The target was the S1 motif domain of small ribosomal subunit protein bS1A from Synechocystis sp.: DATVRSNVFATNRGGALVRIEGLRGFIPGSHISAREAKEDLVGEDLPLKFLEVDEERNRLVLSHR

The starting binder was a nanobody (VHH) of 121 residues: QVQLQESGGGLVQPGGSLRLSCAASGFTLSDNLVYWVRQAPEKGLEWVSTILHKSGSTYYADSVKGRFTVSRDNAKNTLYLQMNSLKPEDAAQYYCAKYSRTSSGDYKKYRGQGTQVTVSS

Predicted structure:
Amino acid sequence: DATVRSNVFATNRGGALVRIEGLRGFIPGSHISAREAKEDLVGEDLPLKFLEVDEERNRLVLSHR
Amino acid sequence: QVQLQESGGGLVQPGGSLRLSCAASGFTLSDNLVYWVRQAPEKGLEWVSTILHKSGSTYYADSVKGRFTVSRDNAKNTLYLQMNSLKPEDAAQYYCAKYSRTSSGDYKKYRGQGTQVTVSS
Repeated sequence: DATVRSNVFATNRGGALVRIEGLRGFIPGSHISAREAKEDLVGEDLPLKFLEVDEERNRLVLSHR
Repeated sequence: QVQLQESGGGLVQPGGSLRLSCAASGFTLSDNLVYWVRQAPEKGLEWVSTILHKSGSTYYADSVKGRFTVSRDNAKNTLYLQMNSLKPEDAAQYYCAKYSRTSSGDYKKYRGQGTQVTVSS
């Protein structure tokens, strides 16, 4: 599977927020290691796996696992 | 203004191939994410494939990996989906869709009319 790198710029209750080519991307909390606080990821450049486009929420969904 | 027109669907036997086209107008593919989704009867929309508009990187749903290939021709402003080794499970109305942000900051989805793919043994 291809990966894409992006920086986490914020978090919310459900996970972490990134930008992919200027578009809104989201890493669900279940795709972040349980041993890391998602807030500690802010500013980190992460290798991510593209999972899908979430039509209902108008966002790209990615995984850090 | 923004229009997406899918074509290329039809009836094929299992194992067959089809190539879908999505002609875009009112915007450019090089500046906008356009991707493929599908809907089988009595089911919700399922994301199928995306090509990122700047890098050209491609991504696929697990159910189609190795069988489908997304591509685009920026000069013709057209997105393609090459579908090989088709299965009955692939039968659906296929749409190309645009994800964009309006001037008011809201997000809007655009889809074409779709093109029907039927796979029968």

The site spanned several target strands and their adjoining loops, with hydrophobic I20, L23, F50 and V53 alongside acidic E21 and E55. The nanobody covered it with all three CDRs and part of its framework. Residues are numbered sequentially along each chain, not by an antibody scheme. All structures and changes in binding were computed, and none was checked by experiment.

The first variant put K54Y into CDR2, where the lysine lay against target E21 and hydrogen-bonded to it through the binder's backbone. The mutation seemed neutral for predicted binding, so the starting sequence remained the working design. Tyrosine kept both interactions, and binder Y99 gained a contact with target V53. A backbone bond probably depended little on which of these side chains was present.

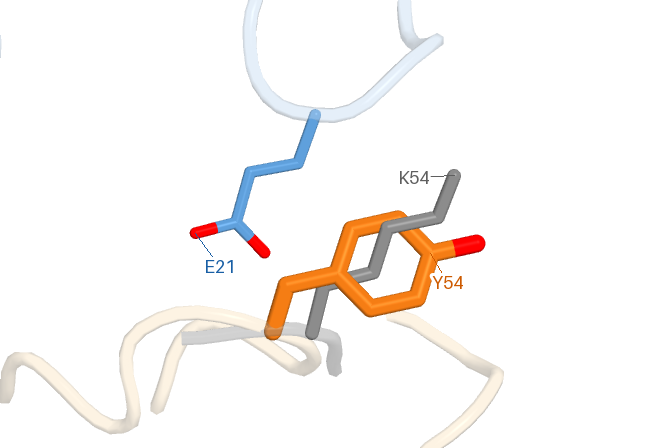
K54Y beside target E21, with the old side chain in gray, the new one in orange and target residues in blue. Each close-up shows one of several predicted models, with close polar atoms joined by dashes; some don't hold up in repeat predictions, and the text doesn't count them.

Y35S, Y59R and Y99S replaced three binder tyrosines together. Y35 had touched target V53 and hydrogen-bonded to E55, Y59 had rested on A2 and F50, and Y99 had met L23, N58 and R59. The computed verdict was detrimental. The complex could not be modelled reliably, and although losing so much aromatic surface was a plausible cause, no single mutation could be blamed.

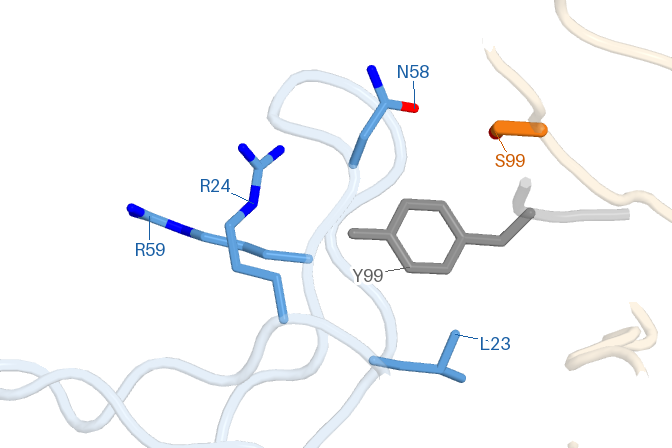
Y99S laid onto the earlier design's pose, with target L23, R24, N58 and R59.

S55V changed a CDR2 serine that hydrogen-bonded to target E21 through both backbone and side chain. The mutant was expected to bind about as well as the working design and was not kept. Valine only grazed E21, and binder H53 lost its bond to the E21 backbone, while binder L33 gained contact with target L60. That hydrophobic contact may have offset the lost bonds.

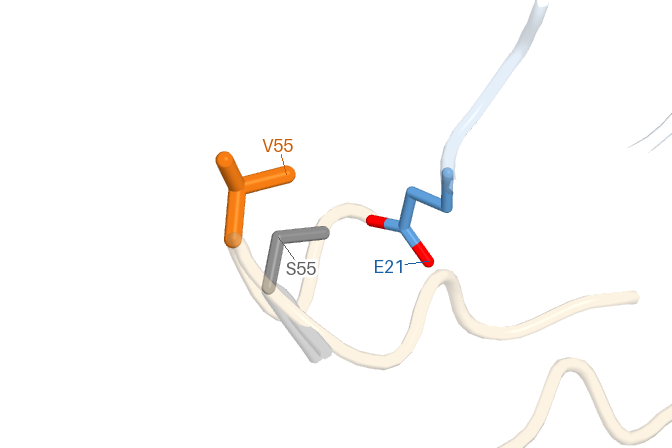
S55V beside target E21.

Y35S, tried alone, removed the CDR1 ring that lay against target V53 and E55 and hydrogen-bonded to the latter. The binder was predicted to engage the target less readily. No dependable pose emerged, but serine was probably too short to put its hydroxyl where the tyrosine's had been.

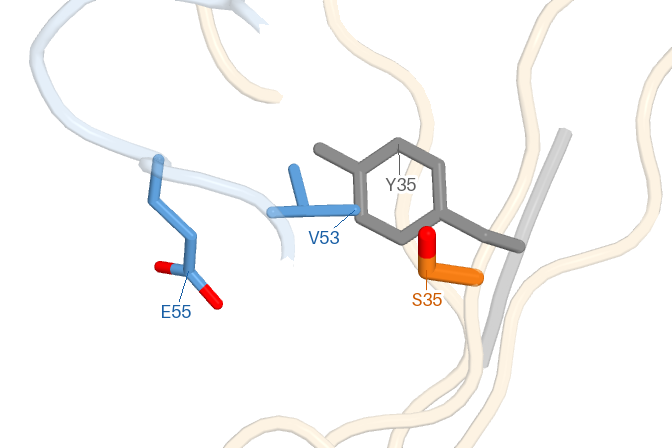
Y35S with target V53 and E55.

L52D replaced the CDR2 leucine that nestled against target I20 and E21. Predicted binding worsened. The new contacts were uncertain, though a carboxylate here would likely give up hydrophobic contact with I20 and repel E21.

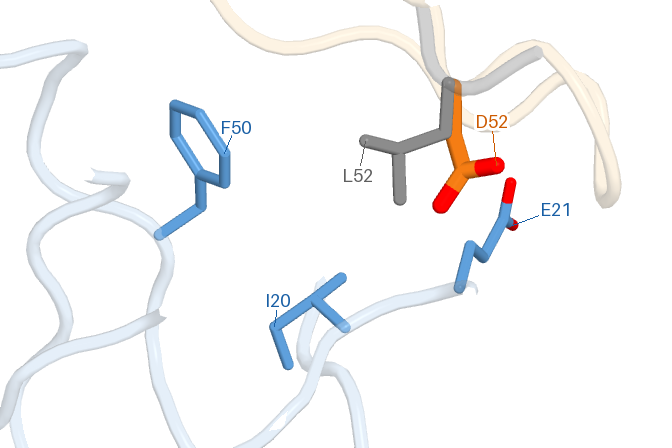
L52D laid onto the earlier design's pose, with target I20, E21 and F50.

Y59N put a small amide in place of the CDR2 ring that covered target A2 and F50. In the prediction, this seemed to hurt binding. The variant could not be placed with confidence, so the loss of aromatic contact with F50 was only an inferred cause.

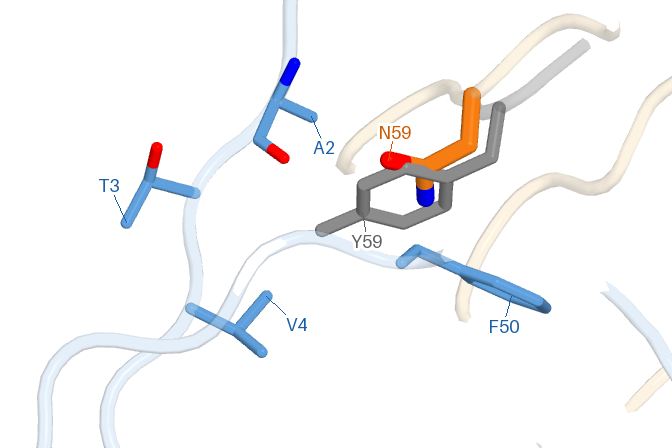
Y59N with target A2, T3, V4 and F50.

The next variant combined Y35R, T58S and Y107W. Binder Y35 had contacted target V53 and E55, T58 had no stable partner, and Y107 in CDR3 had leaned on target R24. The combination was computed to be detrimental, and its binding geometry was unresolved. Losing Y35 might have been enough, given the Y35S result, but the effects could not be separated.

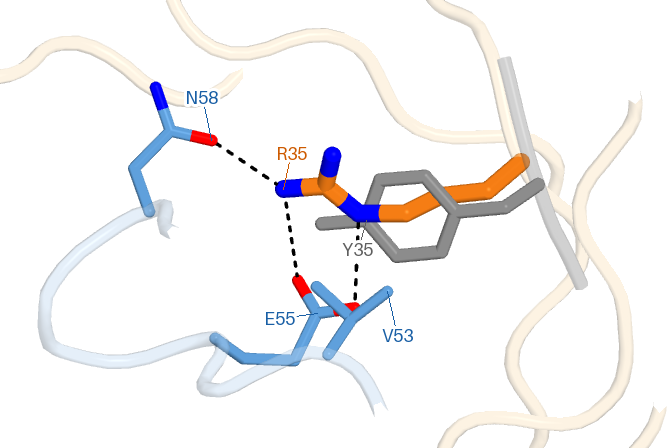
Y35R with target V53, E55 and N58.

L52H exchanged the leucine beside target I20 and E21 for a polar ring. This mutant was expected to bind less avidly than the working design, and it yielded no trustworthy pose. Since histidine carries no negative charge, repulsion could not explain both substitutions here, and leucine's shape and hydrophobicity offered a likelier common reason.

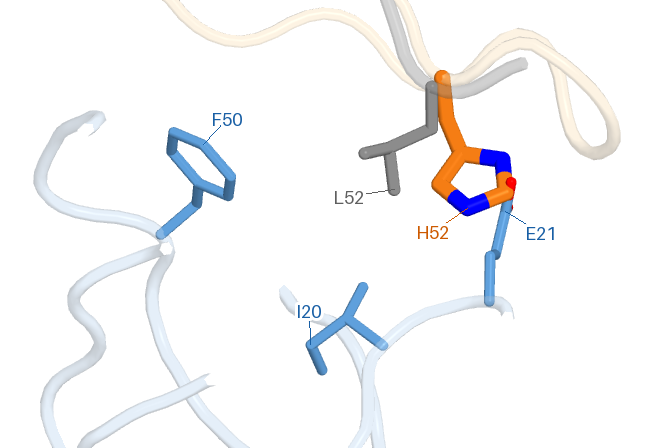
L52H laid onto the earlier design's pose, with target I20, E21 and F50.

Y99V shortened a CDR3 residue that touched target L23, N58 and R59 and hydrogen-bonded to the N58 backbone. The binder was predicted to bind much as before, and the working design stood. Valine made no lasting contact with the target, which suggested that the tyrosine's interactions had brought little net benefit.

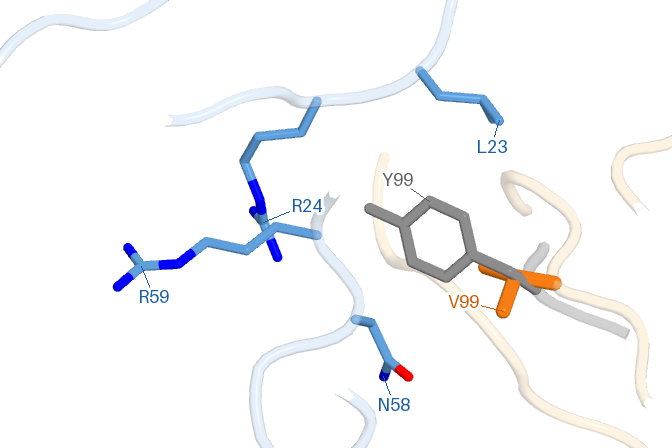
Y99V with target L23, R24, N58 and R59.

Y35E, H53N and K109N altered one residue in each CDR. Y35 had bonded to target E55, H53 had bonded to E21 and touched L23, and K109 had bonded to the E55 backbone and touched N58. Computed binding worsened, with no reliable structure to inspect. A glutamate facing E55 may have been repelled, although either asparagine could also have contributed.

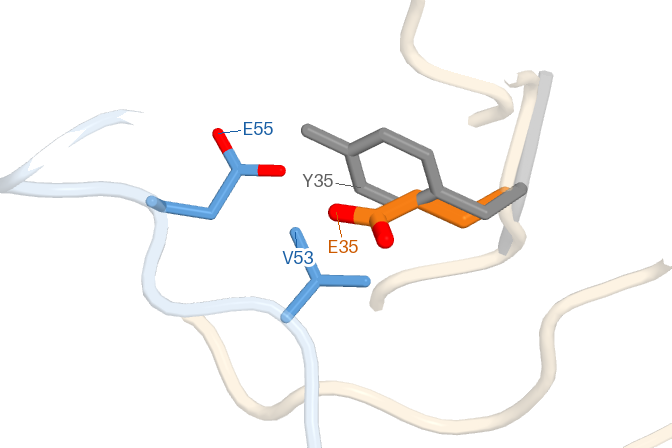
Y35E laid onto the earlier design's pose, with target V53 and E55.

Y59I swapped the tyrosine on target A2 and F50 for a branched aliphatic residue. It appeared to weaken predicted binding, and the new contacts could not be assigned. Taken with Y59N, this suggested that neither polarity nor hydrophobicity alone could replace the reach and flat face of the ring.

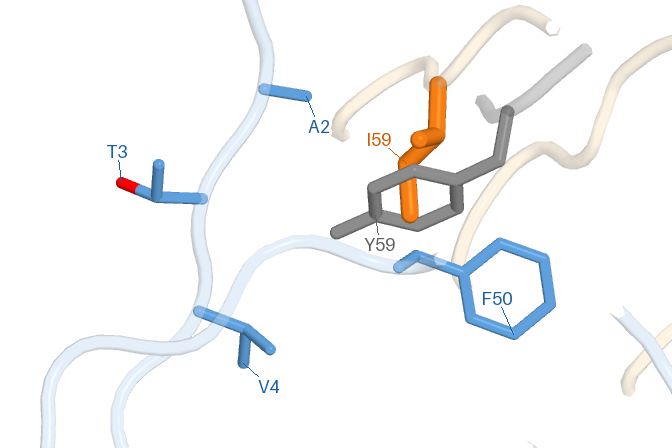
Y59I with target A2, T3, V4 and F50.

Y35L placed a purely hydrophobic side chain where tyrosine had met target V53 and E55. The modelled effect was detrimental. The pose was uncertain, but leucine's side chain cannot hydrogen-bond to E55, and hydrophobic bulk near V53 was apparently insufficient.

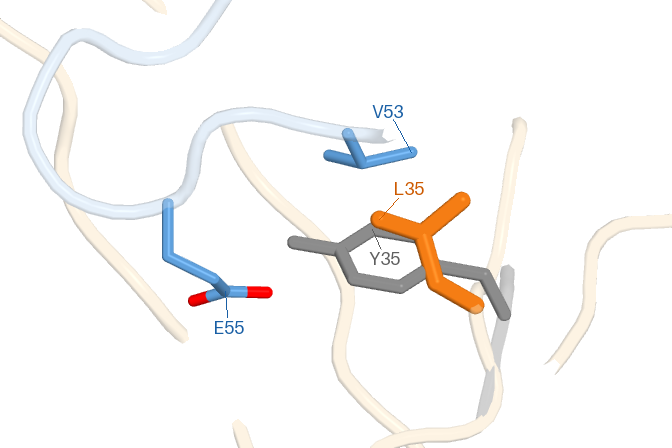
Y35L laid onto the earlier design's pose, with target V53 and E55.

Y35K replaced the same tyrosine, a hydrogen-bond partner of target E55, with a positive charge. The mutant was expected to bind less tightly than the working design. No convincing pose showed whether a salt bridge formed, and a flexible amine was probably a poor substitute for a hydroxyl held on a rigid ring.

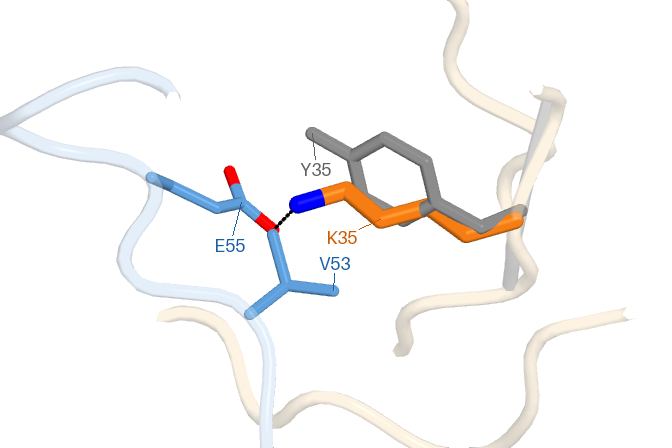
Y35K with target V53 and E55.

S55T added a methyl group to the serine that bonded to target E21. Predicted binding was essentially unchanged, and the serine stayed. Threonine kept the backbone bond but lost the side-chain one. As with valine, binder H53 lost its bond to the E21 backbone and binder L33 reached target L60, so the serine's hydroxyl bond again looked dispensable.

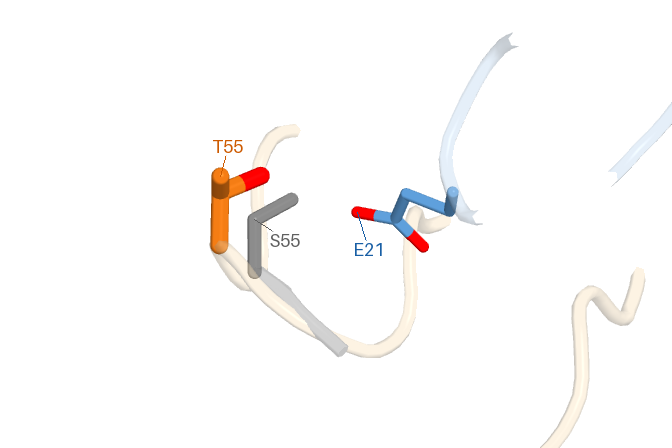
S55T beside target E21.

S57N changed a CDR2 residue that had no consistent contact with the target. Predicted binding improved, and this variant became the working design. The asparagine did not engage the target either. Elsewhere, binder Y59 gained contact with target D1 and binder K109 lost its bond to the E55 backbone, shifts that did not clearly explain the gain.

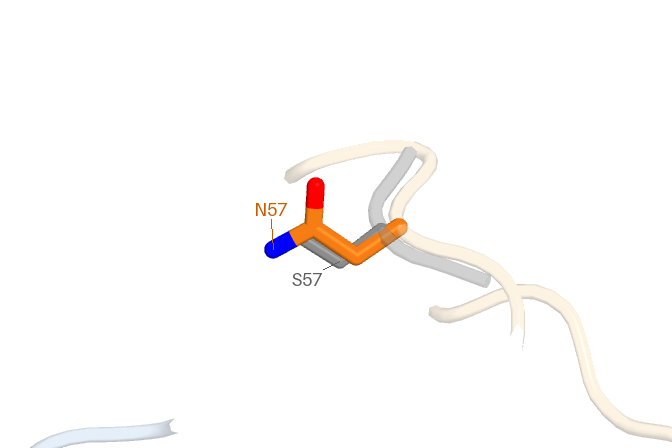
S57N, with no target residue near enough to be drawn.

L52Y, made with N57 in place, enlarged the leucine that sat against target I20 and E21. It seemed to hurt predicted binding severely, and no credible pose was found. The large ring may have crowded a space suited to leucine, consistent with the poorer predictions for aspartate and histidine.

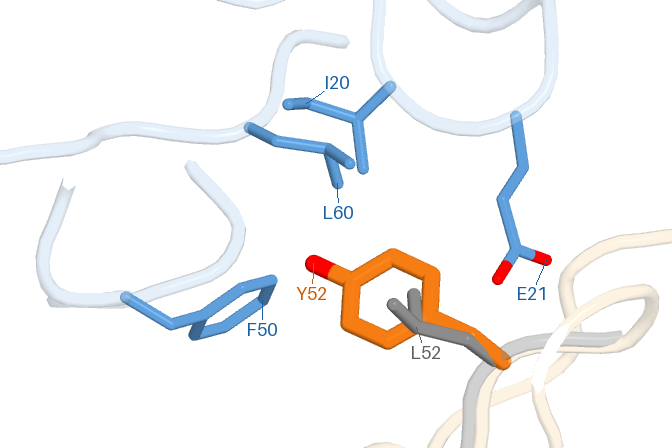
L52Y laid onto the earlier design's pose, with target I20, E21, F50 and L60.

Y107N replaced a CDR3 tyrosine that, in the model of the working design, touched target N58 and hydrogen-bonded to the E55 backbone. The computed verdict was beneficial, and the mutation was carried forward. Asparagine fitted against target L23, R24 and N58 and bonded to the backbones of R24 and N58. Binder L33 and V37 gained contacts with target L60 and E55 respectively, binder Y59 bonded to the A2 backbone, and binder H53 lost touch with L23. The compact amide probably let the loop settle closer to the target's main chain.

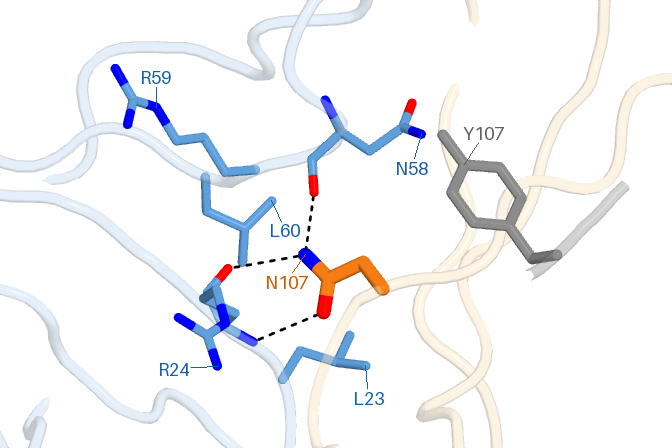
Y107N, with the old binder laid onto the new pose, near target L23, R24, N58, R59 and L60.

V34M, Y99L and S100A were made together. Binder V34 had no persistent target contact, Y99 by then lay against target L23, V53, N58 and L60, and S100 just brushed L23. The mutant was expected to bind more avidly and became the working design. L99 kept the contacts with L23, N58 and L60, M34 still had no stable partner, and A100 stayed marginal, while binder K109 lost a salt bridge to target E55. Leucine may have suited the two target leucines, but no variant isolated its contribution.

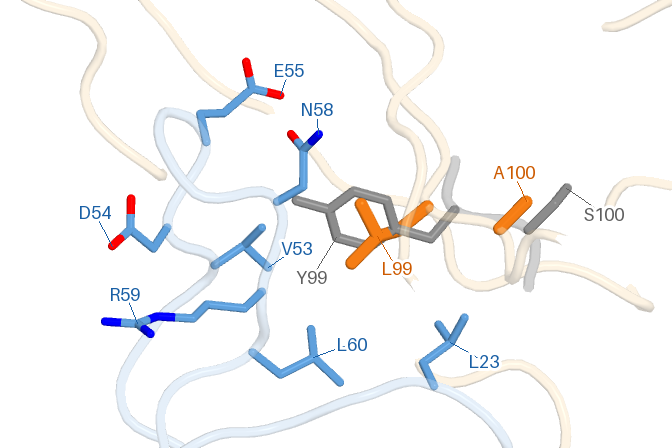
Y99L and S100A with target residues including L23, V53, N58 and L60.

The best design overall carried V34M, S57N, Y99L, S100A and Y107N. It had a confidently modelled interface and was predicted to bind far better than the start: QVQLQESGGGLVQPGGSLRLSCAASGFTLSDNLMYWVRQAPEKGLEWVSTILHKSGNTYYADSVKGRFTVSRDNAKNTLYLQMNSLKPEDAAQYYCAKLARTSSGDNKKYRGQGTQVTVSS

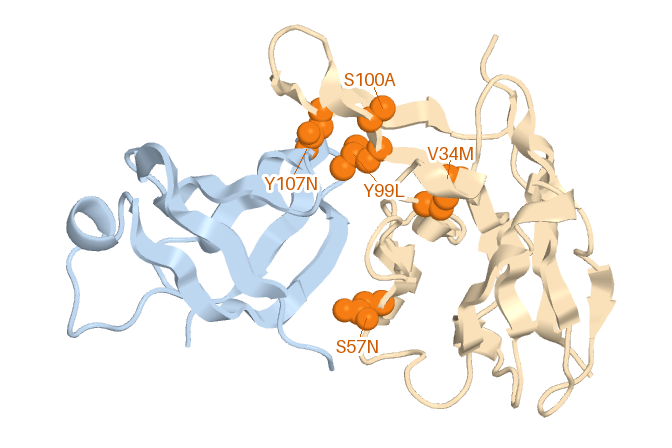
The final complex, with the target in pale blue, the binder in pale orange and side chains that differ from the start as orange spheres.

Against this target, the predictions favored a binder with tyrosine at 35 to lie on target V53 and bond to E55, leucine at 52 against I20 and E21, and tyrosine at 59 over A2 and F50. In CDR3 they favored asparagine at 107, bonding to the backbones of target R24 and N58. They also favored N57, for unclear reasons, and M34, L99 and A100 as a set. In the framework, W47 covered target F50 through V53, and K65 and R111 formed salt bridges with target D1 and E55, though none of these was varied.

Binder positions 54, 55 and 99 tolerated the single substitutions tried. The changes to avoid, by these predictions, were smaller, aliphatic or charged replacements for Y35, loss of the ring at 59, and an acid or a ring at 52, above all tyrosine.